The target is L-fucose mutarotase 3, an enzyme that interconverts the α and β forms of L-fucose. The site is a largely helical surface where small and hydrophobic side chains lie among acidic ones, with basic residues on nearby loops.

Target sequence: MALKNIPGILCPDLLWILSAMGHGDEIAIVDKNFSACRVSKKTVSGKLVSMNAASATDAIEAILAVMPLDHFVEQPLMHMEDPDQPGIMLSVHADVELLCSGAEKRSITSRPIERFAYYPMAESCFAVVQTGEIRPYGNFILKKGVV

Starting design, an 81-residue minibinder: DLEENFERRGDVVIEEYKKPSELIKFLERVARVFGMPPGESPLLEEARKYILEHFDDPDYKEKLKELFRKFAKELLEKYGR

Predicted starting complex, target first:
Amino acid sequence: MALKNIPGILCPDLLWILSAMGHGDEIAIVDKNFSACRVSKKTVSGKLVSMNAASATDAIEAILAVMPLDHFVEQPLMHMEDPDQPGIMLSVHADVELLCSGAEKRSITSRPIERFAYYPMAESCFAVVQTGEIRPYGNFILKKGVV
Amino acid sequence: DLEENFERRGDVVIEEYKKPSELIKFLERVARVFGMPPGESPLLEEARKYILEHFDDPDYKEKLKELFRKFAKELLEKYGR
């Protein structure tokens, strides 16, 4: 599907999802081992997009090229924390935080979510995107803003 | 502060990446999300060359962190607004 100024890895279903989300809606971006099929069926859209060849950072970079992050909350980026290292930013978390800060051109800090609290929060998202991310706890939520 | 955020989080990424290609991809990705045109950063080229030539040096990570801080400052000054 050829569109100007749209990253090529954004498939039609993902473009629909990103367009259909309203201000304040959230999207979950999860690693290759996440129970994405089960969780996605409970989301608002019931949609799962698989991006098996993309890391979390590849997927999020592409999404950030077209989707603004919410400016009305302090932390429109959230991540699943390692339960054995609460409060610690893993490299996958730091990488995504820098991407979001760069794309928004302002300081974005990621809000840690306790591992088991992540699942009901992901179920409340609009959709789930499952990536091929191999780093543990490479699971995120992005909150859509306004242009 | 965006510069402080980049300094702290860049340190985490540089400490944990194990391959030169991963570090180069990281730097290139940071440049892209700021909207830097391809080939416009002498500091990015310097960092890429440093990674390829010095990955095995004992002080490699500390010197790369210094280069990244300069690179991030350039990005913020030229493309941060």

All structures and outcomes here come from computation, and none from measurement.

In the starting model, the binder's first helix lays Phe6, Arg9, Val12 and Val13 along the target's stretch from Met89 to Leu98. Its second helix sets Phe26, Val33 and Phe34 against target Leu98, Leu99 and Gly102, while binder Arg29 and Arg32 form salt bridges to target Glu61. Each trial modifies, and is compared with, the working design, meaning the best one so far.

Trial 1, E16K, is predicted to be about neutral. Glutamate and lysine both rest against target Ser91 from the binder's first helix, and neither forms a salt bridge, which may explain why reversing the charge matters so little. The starting design is kept.

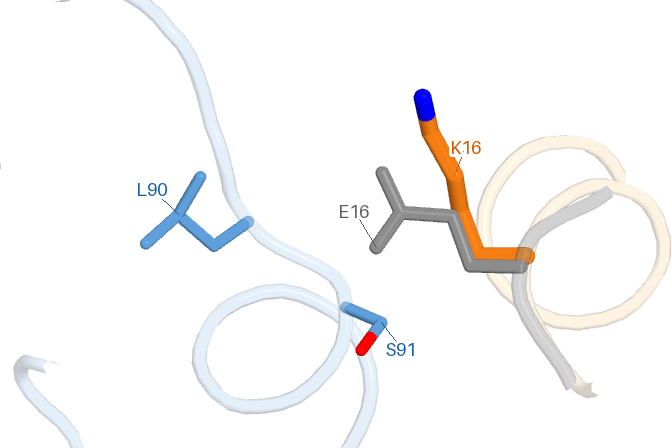
E16K beside target Leu90 and Ser91, with the old side chain gray, the new one orange and target residues blue. Only one of the repeated predictions is pictured each time, with dashes for its possible hydrogen bonds; the text counts only contacts that most of the models share.

Trial 2, Y79F, leaves predicted affinity essentially unchanged. Binder Tyr79, in the fourth helix, has a backbone-mediated hydrogen bond with target Lys105, whereas phenylalanine only grazes that residue. The bond appears to contribute little, and the substitution is not adopted.

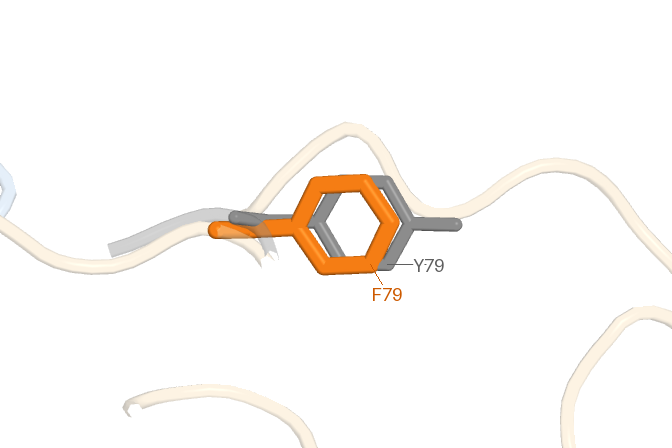
Y79F, with no target residue near enough to be drawn.

Trial 3 combines R32L and F34L and comes out far behind in the prediction. In the second helix, it removes an arginine paired with target Glu61 and an aromatic ring lying on target Gly102. The variant cannot be placed reliably on the target, so its contacts are unknown, and either loss could be responsible.

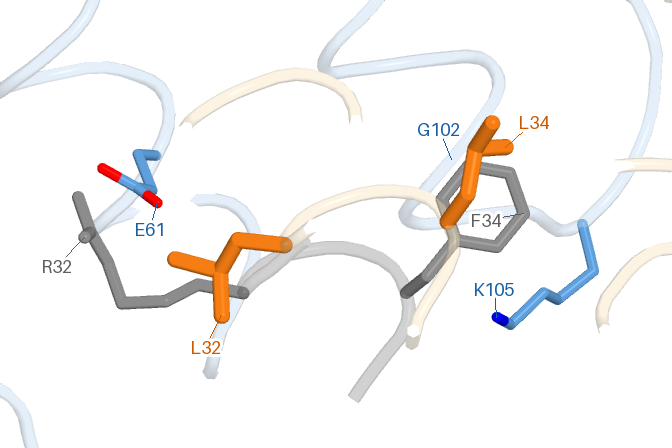
R32L and F34L with target Glu61, Gly102 and Lys105.

With N5Q and Y17F, trial 4 has much higher predicted affinity. Binder Asn5, in the first helix, hydrogen-bonds to target Ser101. Glutamine, one methylene longer, keeps that bond and also reaches target Glu97, Ser107 and the backbone of Ile108. In the loop after that helix, binder Phe17 gives up the tyrosine's hydrogen bonds to target Asp95 and Arg135. The wider glutamine network is a plausible source of the gain, though neither substitution is tested alone. Both enter the working design.

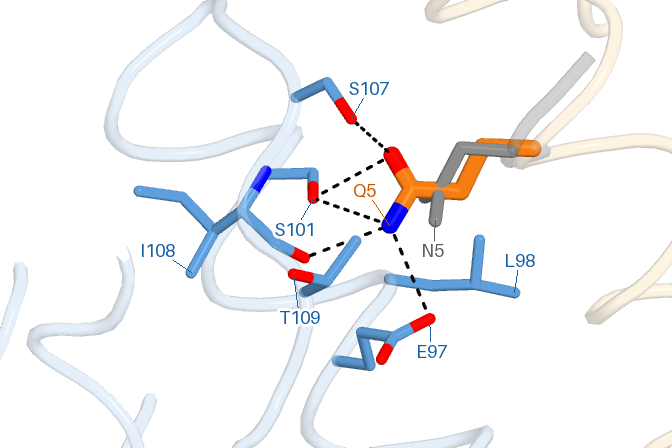
N5Q among target Glu97, Ser101, Ser107 and Ile108.

Trial 5, V13N with V33Y, is predicted to be strongly deleterious. Binder Val13 sits against target Ala94 and Asp95, and binder Val33 fits among target Glu61, Leu99, Gly102 and Ala103. No dependable pose emerges for the variant. Asparagine may be too polar for the first location, or tyrosine too large for the second.

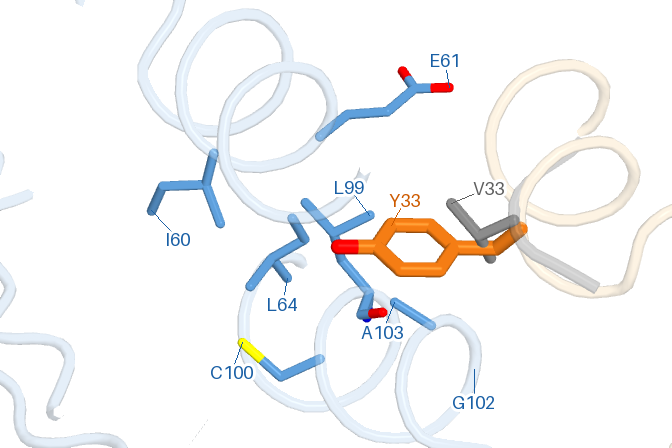
V33Y overlaid on the earlier design's pose, near target Glu61, Leu99, Gly102 and Ala103.

In trial 6, F26Y lowers predicted affinity. Either ring, projecting from the second helix, contacts target Leu98, but the added hydroxyl finds no hydrogen-bond partner on the target and may be costly to withdraw from water. Contacts also shift elsewhere: binder Gln5 loses its bond to target Glu97, while binder Arg9 gains polar contacts with target Ser91 and Asp95.

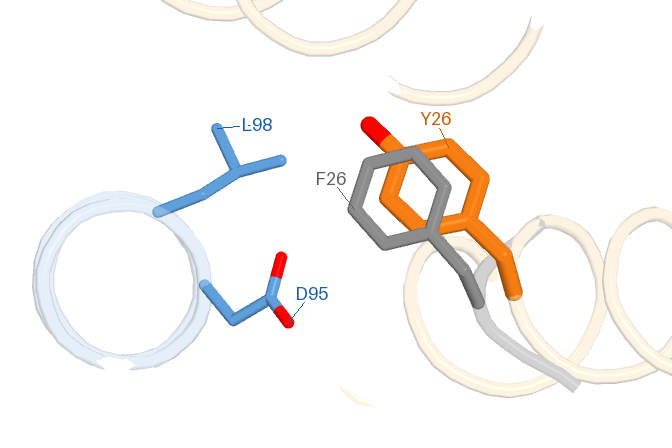
F26Y next to target Asp95 and Leu98.

Trial 7 pairs V12T with Y79R and falls far behind in the prediction. Binder Thr12 touches target Ala94 as the valine does, binder Arg79 lacks the tyrosine's bond to target Lys105, and binder Leu2 parts from target Arg106. Since Y79F sheds the same bond harmlessly, a hydroxyl in a nonpolar contact or a positive charge near the lysine seems a likelier cause. The trial cannot separate them.

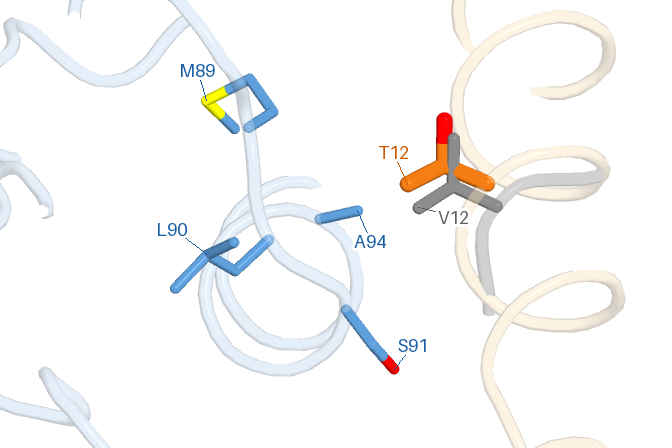
V12T with target Met89, Leu90, Ser91 and Ala94.

Trial 8, F26M, comes out ahead in the prediction. Where the phenylalanine leans on target Leu98, methionine lies against target Asp95 and Leu99. A flexible, nonpolar chain may follow this surface more closely than the rigid ring of either phenylalanine or tyrosine. Met26 joins the working design.

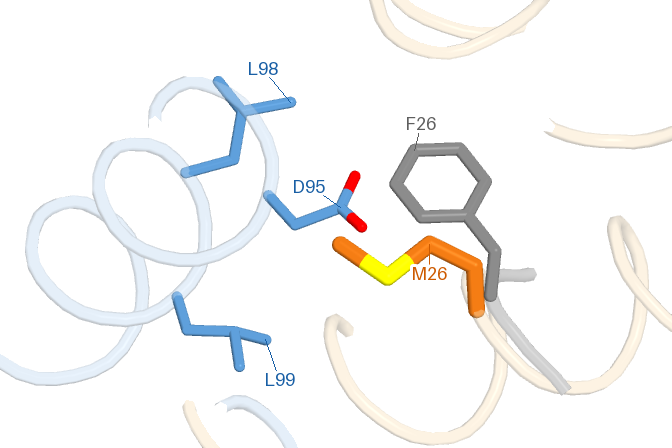
F26M beside target Asp95, Leu98 and Leu99.

Predicted affinity is much lower in trial 9, V12L. The valine sits on target Ala94, but the larger leucine makes only glancing contact there. Nearby, binder Arg9 moves its salt bridge from target Glu97 to Asp95, and binder Arg8 takes over the glutamate. The change of shape seems to disturb how the first helix is seated, even though the side chain remains hydrophobic.

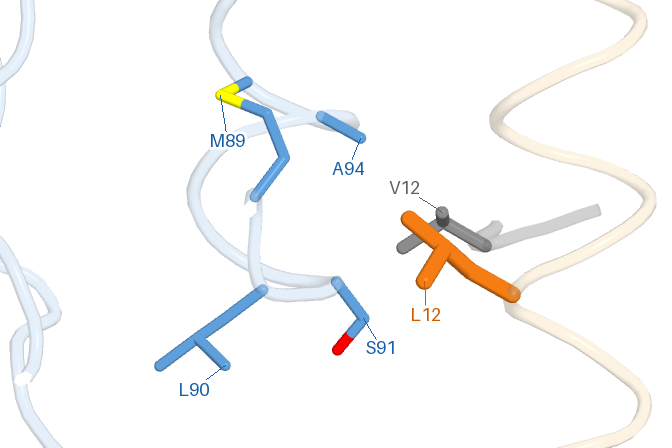
V12L near target Met89, Leu90, Ser91 and Ala94.

Trial 10 introduces E16Q and E66K, and the pair is predicted to be beneficial. Binder Gln16 stays against target Ser91 and adds hydrogen bonds to target Asp95 and Arg135, the former partners of binder Tyr17. An amide both donates and accepts hydrogen bonds, so it may suit this acid and base better than glutamate or lysine does. Binder position 66, in the fourth helix, has no lasting target contact before or after, though an effect of its charge cannot be excluded. Both substitutions are carried forward.

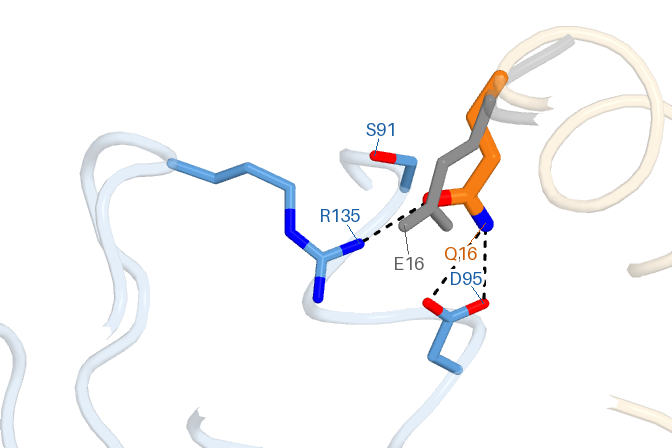
E16Q with target Ser91, Asp95 and Arg135.

Trial 11, R9V with A72M, comes out far behind in the prediction. Binder Arg9 stretches over target Met89, Ala94 and Leu98 and forms a salt bridge with target Glu97. Valine retains some packing but loses the bridge and the methionine contact, and binder Gln16 loses its hydrogen bonds. Binder position 72, in the fourth helix, makes no persistent contact with either side chain, so the missing arginine is the likelier, though unproven, cause.

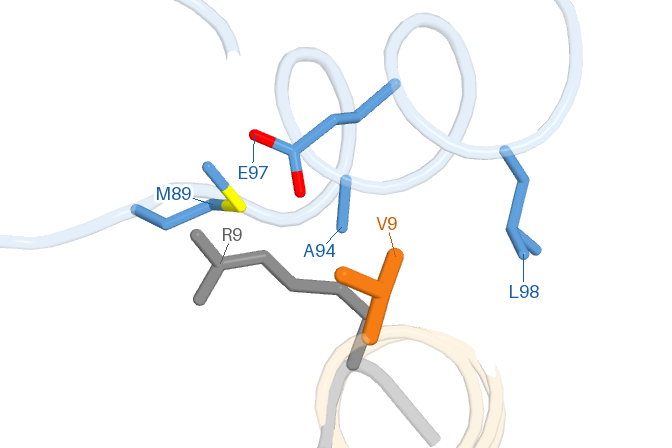
R9V among target Met89, Ala94, Glu97 and Leu98.

In trial 12, R81M is predicted to be deleterious. The binder's C-terminal residue only brushes target Lys105 in either form, so local contacts do not explain the result. Elsewhere, binder Gln16 exchanges its bonds to target Asp95 and Arg135 for the backbone of Ser91, and binder Val13 leaves target Ala94.

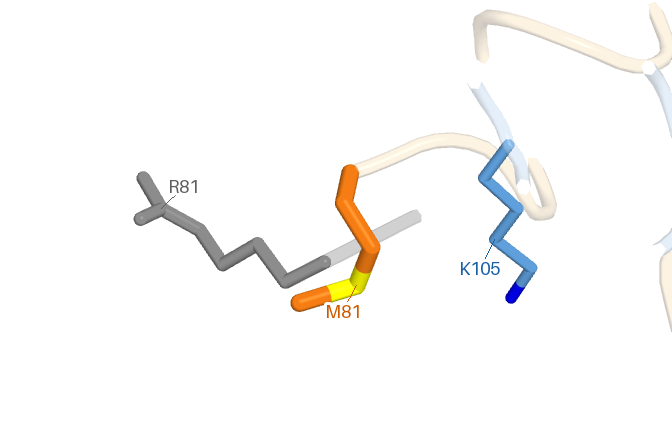
R81M near target Lys105.

L2F and R32H together give trial 13 a much lower predicted affinity. At the start of the first helix, binder Leu2 touches target Ser101 and Lys105, while phenylalanine touches Ser101 and Arg106. Binder His32, shorter than arginine and mostly uncharged, loses the salt bridge to target Glu61. The hydrogen bonds of binder Gln16 also disappear, and the share due to each substitution is unclear.

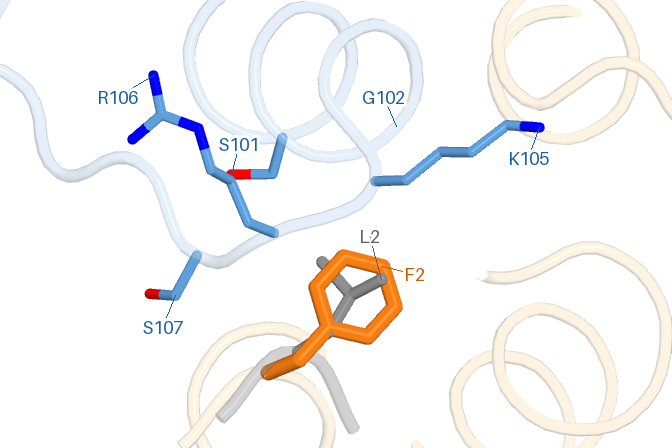
L2F beside target Ser101, Lys105 and Arg106.

Trial 14, L2R with F34L, is predicted to be strongly deleterious. In the working design, binder Phe34 lies against target Gly102 and Lys105, with a backbone hydrogen bond to the latter. The variant removes that ring and puts a positive charge at binder position 2, near target Lys105 and Arg106. Poorer packing and repulsion are both plausible, but the modelled placement is too uncertain to tell.

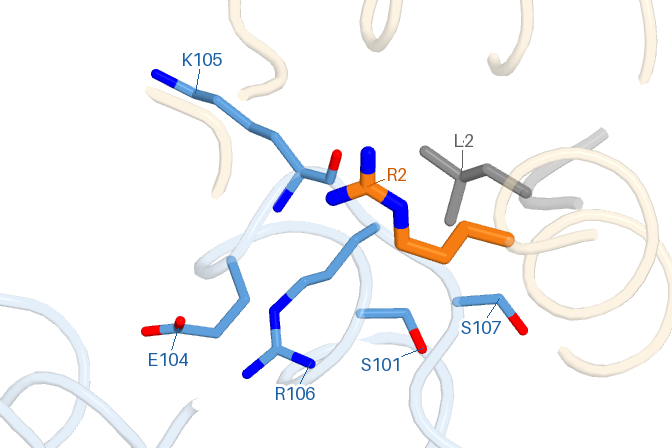
L2R overlaid on the earlier design's pose, near target Ser101, Lys105 and Arg106.

In trial 15, R29W falls far behind in the prediction. From the second helix, binder Arg29 contacts target Thr57 and Leu99 and forms salt bridges with target Asp58 and Glu61. Tryptophan yields no trustworthy pose, probably because a bulky, neutral ring cannot replace a flexible cation at this acidic patch.

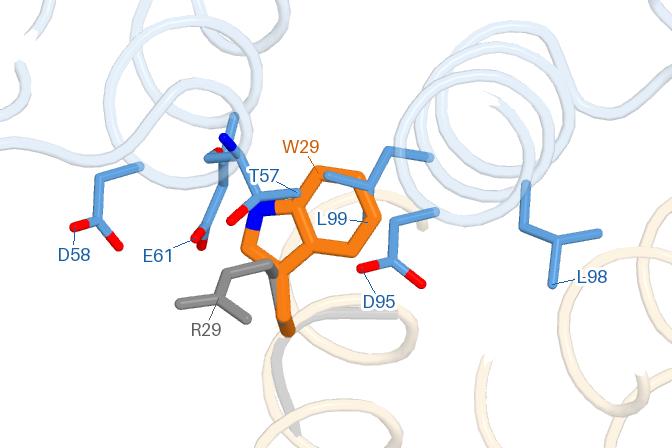
R29W overlaid on the earlier design's pose, among target Thr57, Asp58, Glu61 and Leu99.

Trial 16, F34Q, sharply lowers predicted affinity. Without the ring against target Gly102 and Lys105, the model finds no convincing arrangement of the complex. Glycine leaves a flat, exposed patch on a helix, which an aromatic face may cover better than a polar amide. That reading also fits the variants containing F34L.

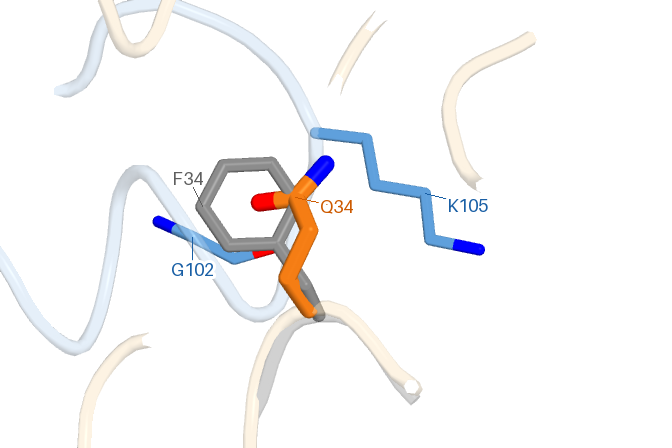
F34Q with target Gly102 and Lys105.

Trial 17 combines L2A and R32F, and predicted affinity is much lower. Binder Ala2 trades the leucine's packing for a backbone hydrogen bond with target Ser107, while binder Phe32 cannot keep the salt bridge to target Glu61. Binder Gln5 also loses its bonds to target Glu97, Ser101 and Ser107, so the cost may be spread over both helices.

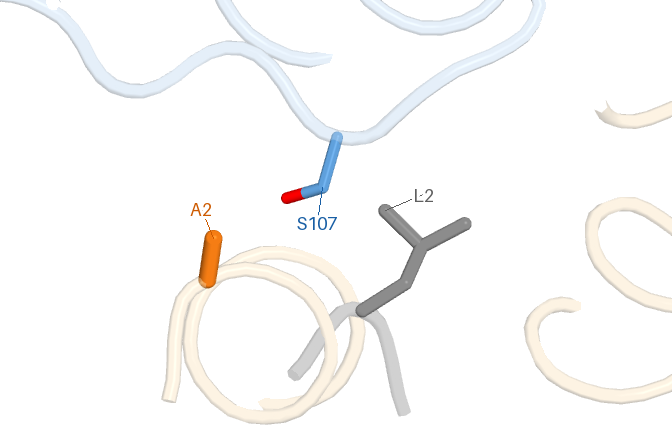
L2A near target Ser107, with the old binder overlaid on the new pose.

Trial 18, F34Q with R81Q, comes out far behind in the prediction. Here binder Gln34 is modelled against target Gly102 but no longer engages Lys105. Binder Gln81 has no stable target contact, and binder Gln16 loses its hydrogen bonds. F34Q alone produces a large predicted loss, and R81Q does not rescue it.

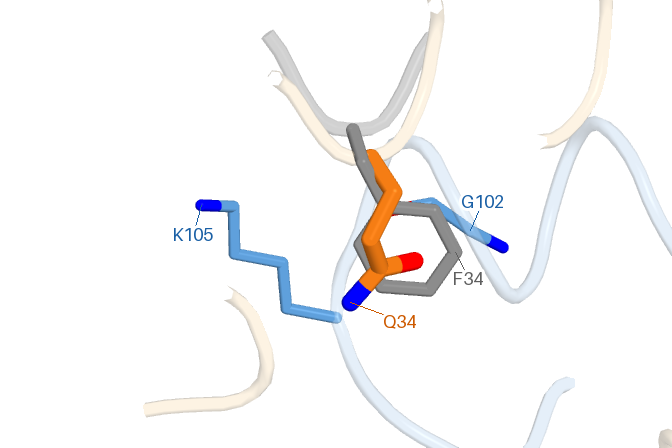
F34Q beside target Gly102 and Lys105.

The best design overall is the working design from trial 10, which carries N5Q, E16Q, Y17F, F26M and E66K. It comes out far ahead of the start in the prediction, and its interface is modelled with confidence.

Final sequence: DLEEQFERRGDVVIEQFKKPSELIKMLERVARVFGMPPGESPLLEEARKYILEHFDDPDYKEKLKKLFRKFAKELLEKYGR

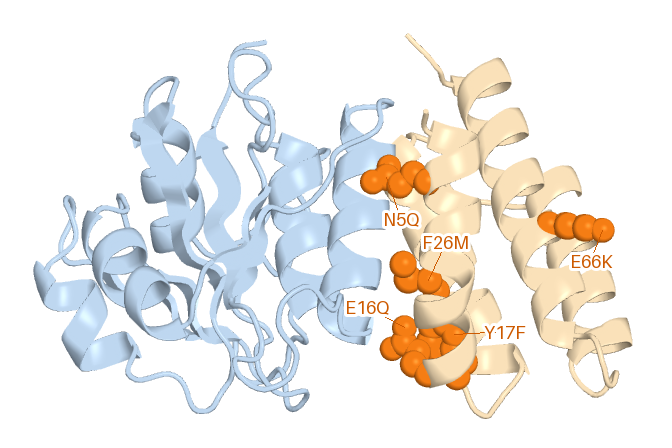
The whole final complex, with the target pale blue, the binder pale orange and the side chains that differ from the start as orange spheres.

The predictions favor a binder that covers the target's helix from Ala94 to Ala103 with closely fitting nonpolar groups. On the binder, these are compact valines at positions 12, 13 and 33, a flexible methionine at 26, and phenylalanine at 34 over target Gly102. Binder Phe6 and Phe68 also rest on target Leu98, though neither is varied, and binder Leu2 lies against target Ser101 and Lys105.

Around this core, the favored design has polar side chains long enough to meet their partners. Binder Gln5 reaches target Glu97, Ser101, Ser107 and Ile108, and binder Gln16 links target Asp95 and Arg135. Arginines at binder positions 9, 29 and 32 answer the target's acids: the first pairs with Glu97, the second with Asp58 and Glu61, and the third with Glu61.

Single substitutions argue against leucine at binder position 12, tyrosine at 26, tryptophan at 29, glutamine at 34 and, for unclear reasons, methionine at 81. With less certainty, because the evidence comes from paired substitutions, the predictions also disfavor replacing binder Leu2, making the interface valines polar or bulky, and removing the charge of binder Arg9 or Arg32.